# Mutations in a minibinder against a protostome ribonuclease

A loop tryptophan, set between a methionine and a proline, is the most distinctive residue of the binding site on this ribonuclease from Protostomia. The site also takes in several helices and an exposed strand. All structures here are computed, and each effect is judged from a predicted interface, with nothing measured in the laboratory.

Target: MLGIDEAGRGPVLGPMVYACALSPISRLNELKTIGLADSKTLNENQRDKLLKEMLNKCDWISAVVHVISPVYITEKMLDKSKTSLNAISHDSAIQLIQSVLNSGVNLVEVYVDTVGKAEHYQTKLQNLFPQLKIRVESKADDIYPIVSAASIFAKVTRDRVLQMWPKEERGSVPEGTGLGSGYPGGKFSSFMLYIKDRICYI

Starting binder: SELERLLRRMERRLERLERKAERTGDPRDRRRARRALQNLRMMLAAAEMLMEFNGLPRFAIDEGGQIHFVFN

A model of the two together, with the target as the first chain:
């Protein structure tokens, strides 16, 4: 079973993150015991701890995360195609499902938190993937534990990406990131070179 | 490692786009360079996260050239 959710669709500048979480159907009862309570009520530290606990206790959970840049969103929405934010979101969810199918996983059922009209979105996905059982719901993260798991992956990923985002491109970045808060937009190349040197020797 | 090769490719692409944007002064070339920089930043942040969670970073590239990060 696959659950899909997102983070960062609000009016604030910053990346949008789509995530899916994957679990064997036989593990549904174990998934229910993780305490994936409404992730909307958790703070950044609580979400981080919950993600670590989930990955440490549940090696049968997989996830795929797609981070969508603010520049990509702006270009798509202002381009000749005039792509809507909903269309960008639908395309990300489609690519996540396709990525799971391409991995060779025997995917049976998909649960998605809605973007736009749930019935229209469900019909769109069902036409693209006729062999899958697809359910699109409002507040699906409150209904399906696998969607709540996807929500945690999306939110924690966005939290970590925002820690590296410069303040001038986002209203505020949590103090303590060091790398994102200290670099103006005009020094992106210097910042990336500094990080690259550190990463390239791992 | 595969991650290092990907990061080197992304960094070389960013440098190429930055040089082109500087040479042309075209706003479209500057947007392409900014997008490449944002993608590399997101990749570095996600790679750091994956390493903290005690996993080797795995990824896939979708049909649109966007990078998907894979857990477990």
């Amino acid at each position: 079973m696959l659950g899909i959710d997102e983070a960062g669709r609000g009016p604030v500048l910053g990346p949008m993150v789509y995530a899916c979480a994957l679990s064997p159907i036989s593990r549904l009862n174990e998934l229910k015991t993780i305490g994936l309570a409404d992730s909307k009520t958790l703070n950044e530290n609580q979400r981080d701890k919950l993600l670590k606990e989930m990955l440490n206790k549940c090696d049968w959970i997989s996830a795929v995360v797609h981070v969508i840049s603010p520049v990509y969103i702006t270009e798509k929405m202002l381009d000749k195609s005039k792509t809507s934010l909903n269309a960008i979101s639908h395309d990300s969810a489609i690519q996540l499902i396709q990525s799971v199918l391409n991995s060779g996983v025997n995917l049976v059922e998909v649960y998605v938190d809605t973007v736009g009209k749930a019935e229209h979105y469900q019909t769109k996905l069902q036409n693209l993937f006729p062999q899958l059982k697809i359910r699109v719901e409002s507040k699906a993260d409150d209904i399906y534990p696998i969607v709540s798991a996807a929500s945690i992956f999306a939110k924690v990923t966005r939290d970590r990406v925002l820690q590296m985002w410069p303040k001038e491109e986002r209203g505020s970045v949590p103090e303590g990131t060091g790398l994102g808060s200290g670099y103006p937009g005009g020094k992106f190349s210097s910042f990336m070179l500094y990080i690259k040197d550190r990463i390239c020797y791992i | 490692s595969e991650l290092e090769r990907l990061l080197r490719r992304m960094e070389r692409r960013l440098e190429r786009l930055e040089r082109k944007a500087e040479r042309t002064g075209d706003p479209r070339d500057r947007r392409r360079a900014r997008r490449a920089l944002q993608n590399l930043r997101m990749m570095l942040a996600a790679a750091e996260m994956l390493m903290e969670f005690n996993g080797l970073p795995r990824f896939a590239i979708d049909e649109g050239g966007q990078i998907h990060f894979v857990f477990n």

The binder meets the target mainly through its second helix and second strand. Each round mutates the parent, meaning the best binder so far.

## 1. Gln38Arg/Met49Phe

With Gln38Arg/Met49Phe, the binder is predicted to hold the target less firmly. In the parent's second helix, Gln38 lies against target Ser69, Val71 and Trp165 and hydrogen-bonds to the Val71 backbone, while Met49 rests on target Val156, Thr157 and Arg160. The larger replacements may crowd these surfaces, but the variant cannot be placed reliably and their effects are inseparable.

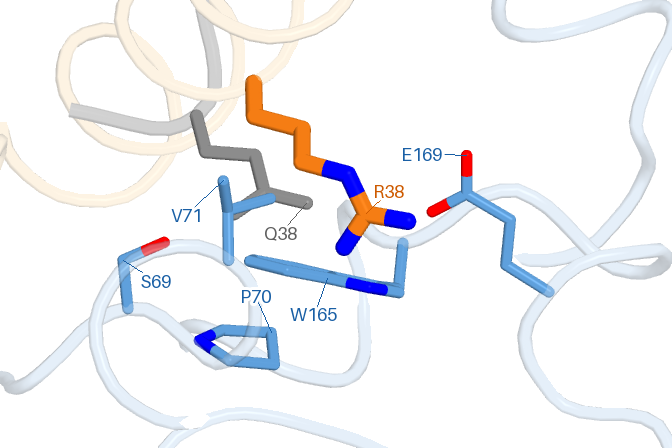
Gln38Arg near target Ser69, Val71 and Trp165, with the old side chain gray, the new one orange and target residues blue. Dashes in these pictures mark polar contacts in a single prediction; the discussion ignores those that don't recur across predictions.

## 2. Leu37Phe

Predicted binding by the Leu37Phe variant trails that of the parent. Leu37, in the second helix, has no persistent target contact, and the variant's placement is uncertain, so the contacts leave the loss unexplained.

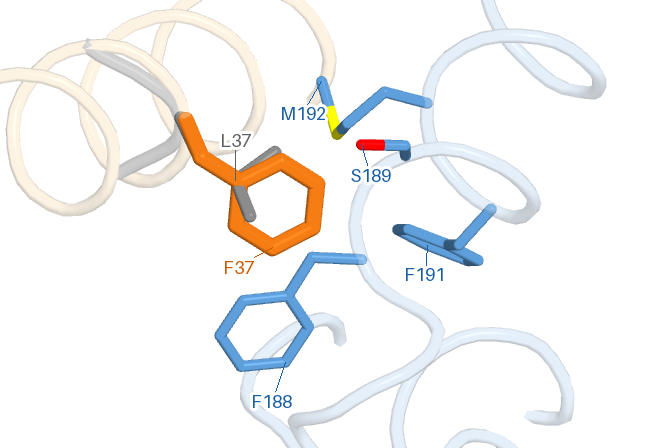
Leu37Phe, overlaid on the parent's pose, near target Phe188, Phe191 and Met192.

## 3. Glu18Gln/Phe69Gln

After Glu18Gln/Phe69Gln, affinity will probably fall sharply. Binder Glu18, in the first helix, has no regular partner on the target. Binder Phe69 pairs its backbone with target Val65 and covers Val67, a greasy surface that polar glutamine may suit poorly. No dependable pose emerges, and neither mutation is isolated.

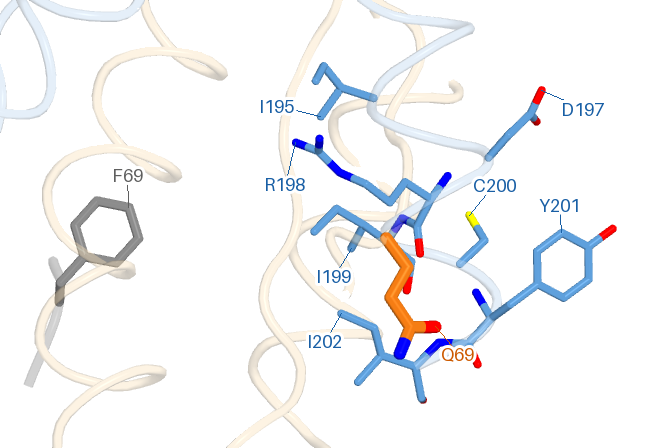
Phe69Gln, overlaid on the parent's pose, with target Ile195, Arg198, Ile199 and Tyr201.

## 4. Arg35Asn/His68Phe

Arg35Asn/His68Phe improves on the parent in the prediction. Position 35, in the second helix, exchanges a salt bridge with target Glu75 for packing on Val71. On the second strand, Phe68 keeps target His66 but leaves Val64 and Gln95. Exposed salt bridges often contribute little, which may make that exchange affordable, though either mutation could supply the gain. Both are carried forward.

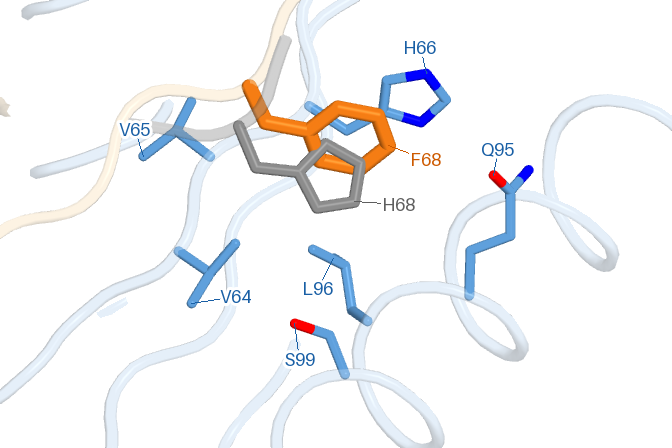
His68Phe beside target Val64, His66 and Gln95.

## 5. Glu11Leu/Met42Tyr/Leu44Val

With Glu11Leu/Met42Tyr/Leu44Val, the modelled binder grips the target less firmly. Leu11, in the first helix, still touches target Ile195 but cannot keep the salt bridge to Arg198. In the second helix, Tyr42 trades target Val67 and Trp165 for Pro15, Pro70 and Val161, and the shorter Val44 no longer reaches Met164. Poorer coverage around target Met164 and Trp165 is a plausible cost, though it cannot be assigned to one mutation.

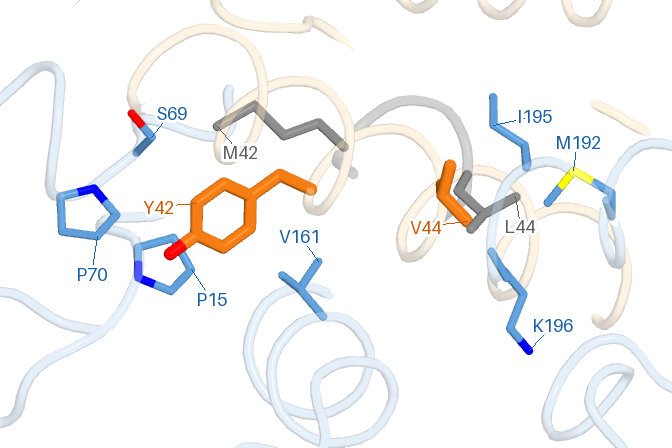
Met42Tyr and Leu44Val among target Pro15, Pro70, Val161 and Ile195.

## 6. Arg41Met

Computed binding by the Arg41Met variant falls behind that of the parent. Arg41, in the second helix, hydrogen-bonds to the backbones of target Met164 and Ile199 and lies along Trp165 and Pro166. Methionine retains the latter packing and reaches Phe188, but its side chain cannot donate hydrogen bonds, which may matter in this pose. The binder shifts, and its Arg8 and Glu11 leave the target.

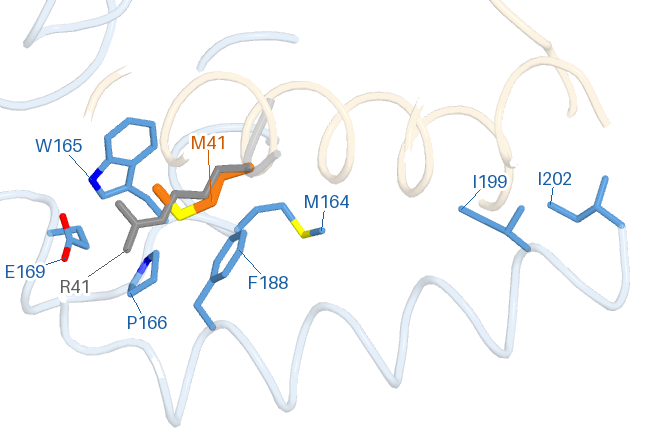
Arg41Met beside target Met164, Trp165, Pro166 and Phe188.

## 7. Ala47Thr

Ala47Thr is expected to lower affinity. Ala47, in the second helix, only grazes target Phe188 and Met192, whereas threonine meets Leu179. A β-branched residue is less favorable in a helix, which may contribute, but the contacts offer no clear cause.

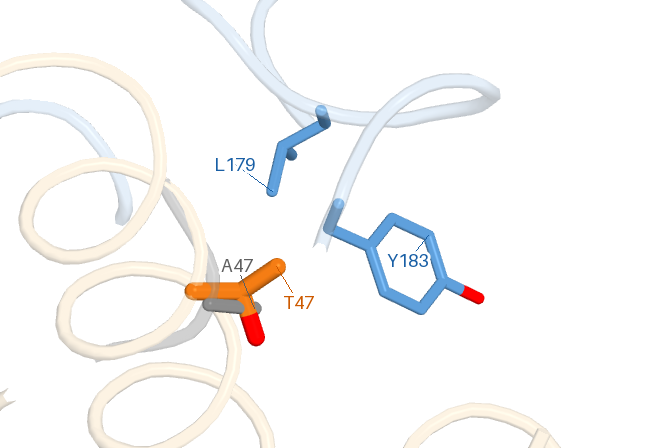
Ala47Thr near target Leu179 and Tyr183, with the parent overlaid on the new pose.

## 8. Arg41Val

Arg41Val compares unfavorably with the parent in the model. Valine touches target Met164 and Trp165 but falls short of Pro166 and Ile199. As with methionine, the hydrogen bonds vanish and the binder moves, suggesting that this parent's pose relies on the arginine. The round 4 design remains the parent.

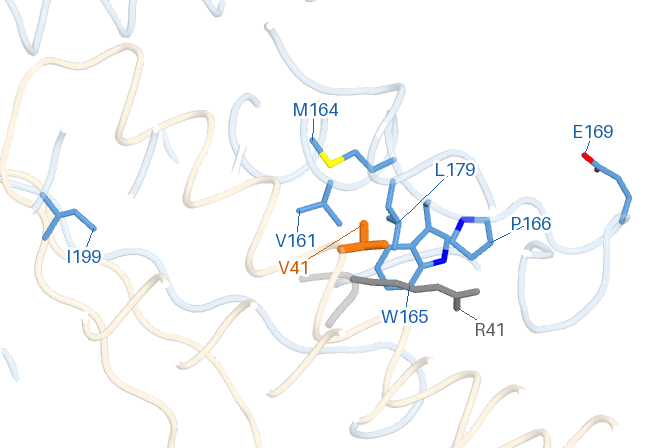
Arg41Val beside target Met164, Trp165, Pro166 and Ile199.

## 9. Leu7Phe/Glu18Gln/Asn72Glu

With Leu7Phe/Glu18Gln/Asn72Glu, the binder is predicted to hold the target more firmly. Leu7, in the first helix, lay on target Phe191 and Met192, while Phe7 only brushes Tyr183 and Met192. Gln18 stays clear of the target, and the terminal Glu72 gives up hydrogen bonds to target Ile61 and Ser62.

These local changes do not explain the gain. It may come from a repositioning that brings binder Phe53 onto target Val156 and binder Phe69 onto target Val161, even as Arg8 and Glu11 of the binder disengage. All three mutations are kept, without individual credit.

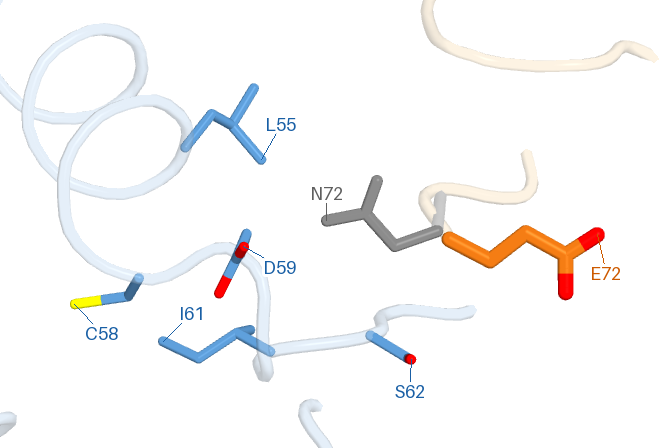
Asn72Glu near target Ile61 and Ser62.

## 10. Leu50Lys/Phe53Tyr/Phe59Glu

Modelled binding by the Leu50Lys/Phe53Tyr/Phe59Glu variant lags far behind that of the parent. Lys50, in the second helix, loses leucine's contact with target Phe191. Tyr53, in the following loop, preserves its packing and adds hydrogen bonds to target Asp48 and Arg160. Position 59, on the first strand, touches the target in neither design. Putting charges in place of two hydrophobic residues may disturb the binder's own core, but the causes are not separated.

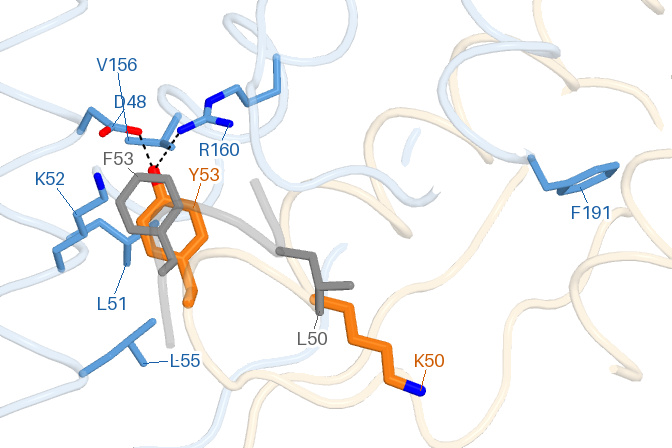
Phe53Tyr and Leu50Lys with target Asp48, Leu55, Arg160 and Phe191.

## 11. Val70Ile

With Val70Ile, affinity will probably increase. Valine on the second strand skims target Ala63, and isoleucine also skims Val64 as the pose adjusts. Isoleucine keeps the β-branching that strands favor and adds a little hydrophobic surface, although such light contacts hardly explain the result. This variant becomes the parent.

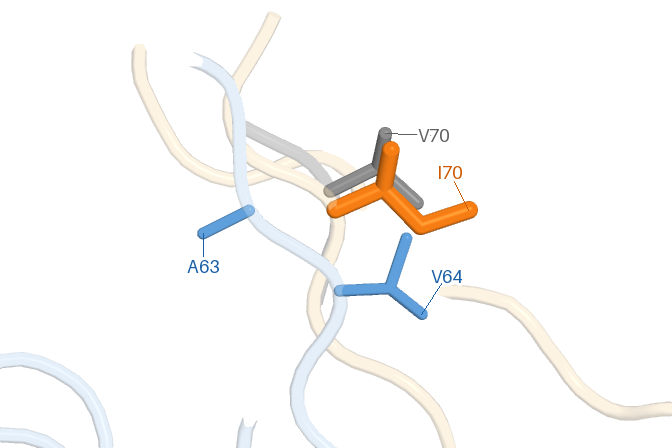
Val70Ile beside target Ala63 and Val64.

## 12. Arg41Met

On the new parent, Arg41Met leaves the prediction about level. Here Arg41 only packs, on target Met164, Trp165, Pro166 and Ile199, and methionine retains all but Trp165. The arginine's hydrogen bonds are already absent, which may be why a mutation that was costly in round 6 is now tolerated. It is not adopted.

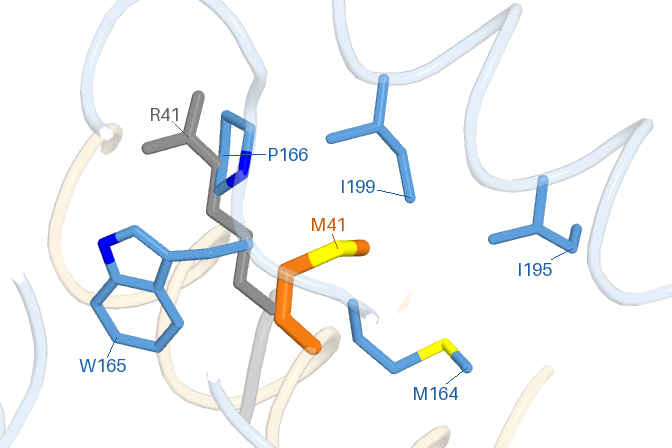
Arg41Met against target Met164, Trp165, Pro166 and Ile199.

## 13. Glu4Arg

With Glu4Arg, the modelled binder holds the target about as firmly. Glu4, early in the first helix, has no lasting contact, whereas arginine touches target Cys200 and hydrogen-bonds to its backbone. A flexible side chain at the rim may gain too little to pay for being immobilized. The parent stands.

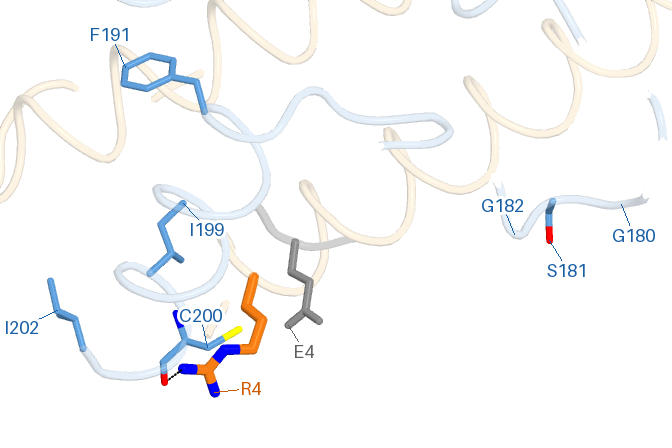
Glu4Arg near target Ile199, Cys200 and Ile202.

## 14. Ile67Leu

Predicted binding by the Ile67Leu variant is far weaker than that of the parent. Both residues pair their backbone with target Val67, but only isoleucine also packs against it, and the pose shifts with leucine. As the two are isomers, shape is the likely issue: branching close to the backbone favors a strand and appears to fill this cross-strand space.

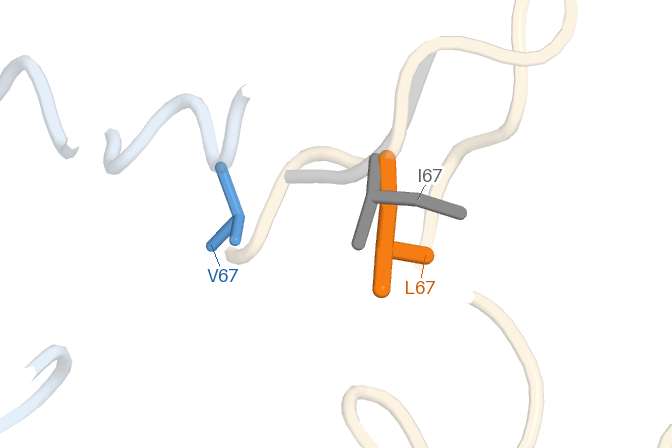
Ile67Leu opposite target Val67.

## 15. Leu50Phe/Phe53Trp/Phe68Tyr

After Leu50Phe/Phe53Trp/Phe68Tyr, affinity is expected to stay about the same. Position 50 is off the target before and after. Trp53 keeps the patch around target Leu51, Leu55 and Val156 but loses Arg160, while Tyr68 trades packing on target Val64 for a hydrogen bond to Gln95. These sites seem to tolerate such aromatics, unless opposing effects cancel. The parent is retained.

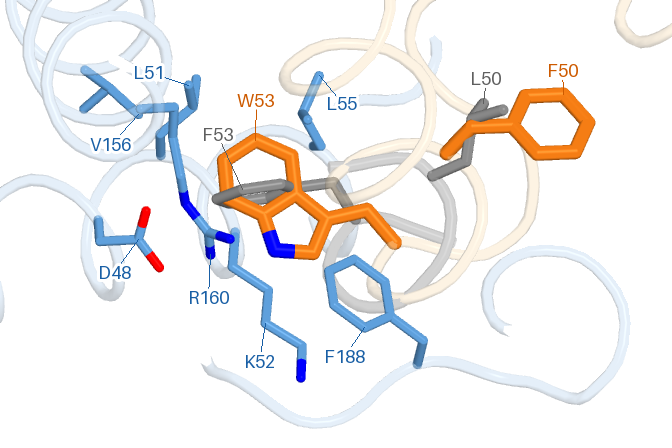
Phe53Trp and Leu50Phe with target Leu51, Leu55, Val156 and Phe188.

## 16. Ser1Asn/Arg34Ser/Phe71Met

Ser1Asn/Arg34Ser/Phe71Met comes out far below the parent in the prediction. The binder's first residue remains free, and Ser34, in the second helix, drops a faint contact with target Val71. On the second strand, Met71 keeps the backbone pairing and its packing on target Ala63 and Phe153, but loses Leu55 and Val65. A flexible chain may fill this hydrophobic pocket less well than a ring, although Phe71Met is not tested alone.

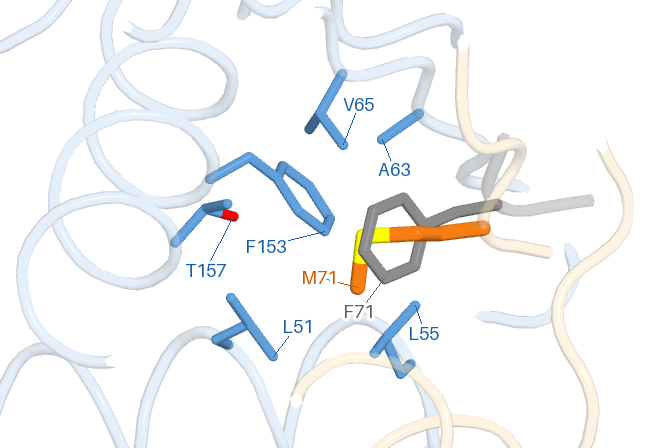
Phe71Met among target Leu55, Ala63, Val65 and Phe153.

## 17. Ile67Leu/Phe68Trp

With Ile67Leu/Phe68Trp, the binder is predicted to hold the target much less firmly. Trp68 extends beyond target Val64 and His66 to Gln95 and Leu96, but Leu67 again fails to pack on target Val67. Ile67Leu alone produces a large loss, so it probably accounts for this one, and the broader ring does not rescue it.

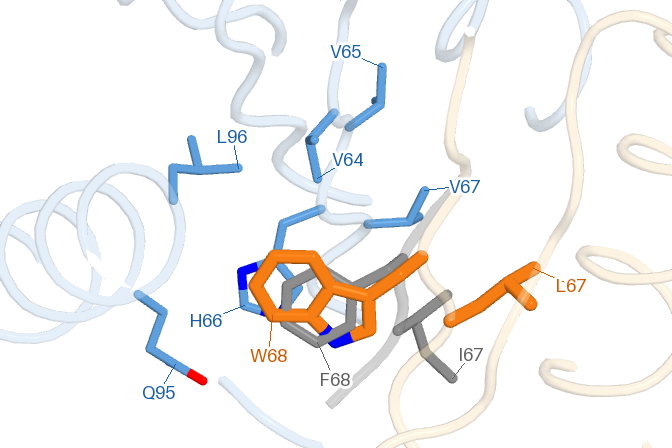
Phe68Trp and Ile67Leu with target Val64, His66, Val67 and Gln95.

## The resulting binder

The best design is that of round 11, carrying Leu7Phe/Glu18Gln/Arg35Asn/His68Phe/Val70Ile/Asn72Glu. Its interface is modelled with confidence, and its predicted binding far exceeds that of the starting binder.

Final binder: SELERLFRRMERRLERLQRKAERTGDPRDRRRARNALQNLRMMLAAAEMLMEFNGLPRFAIDEGGQIFFIFE

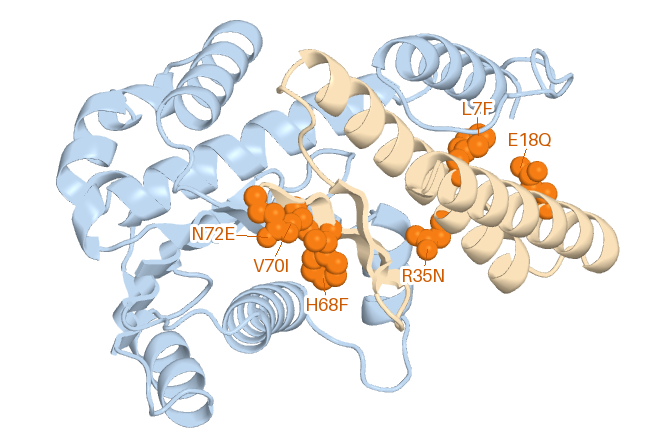
The final complex, with the target pale blue, the binder pale orange and side chains that differ from the start as orange spheres.

## What the predictions favor

The predictions favor a binder strand that pairs with target Ala63, Val65 and Val67 and covers them with well-fitted hydrophobic side chains. Binder position 67 has the clearest preference, for isoleucine over leucine, and isoleucine also outperforms valine at 70. Phenylalanines at 69 and 71 are best retained, though that evidence comes from combined mutations. Position 68 appears to suit phenylalanine or tyrosine over target His66.

Along the binder's second helix, Gln38, Met42 and Leu44 cover the region around target Ser69, Trp165 and Met164. Position 41 favors a long side chain, with arginine preferred where it can hydrogen-bond to the target backbone, and position 47 favors alanine over threonine. Binder Glu48 and Glu52 pair with target Lys196 and Arg160, and a large aromatic at binder position 53 covers target Leu51, Leu55 and Val156.

The models argue against a bulky ring at binder position 37 and, less certainly, against enlarging 38 and 49 together or placing charges at 50 and 59. Extra hydrogen bonds at the rim bring no evident predicted gain and are a poor trade for close hydrophobic fit along the paired strands.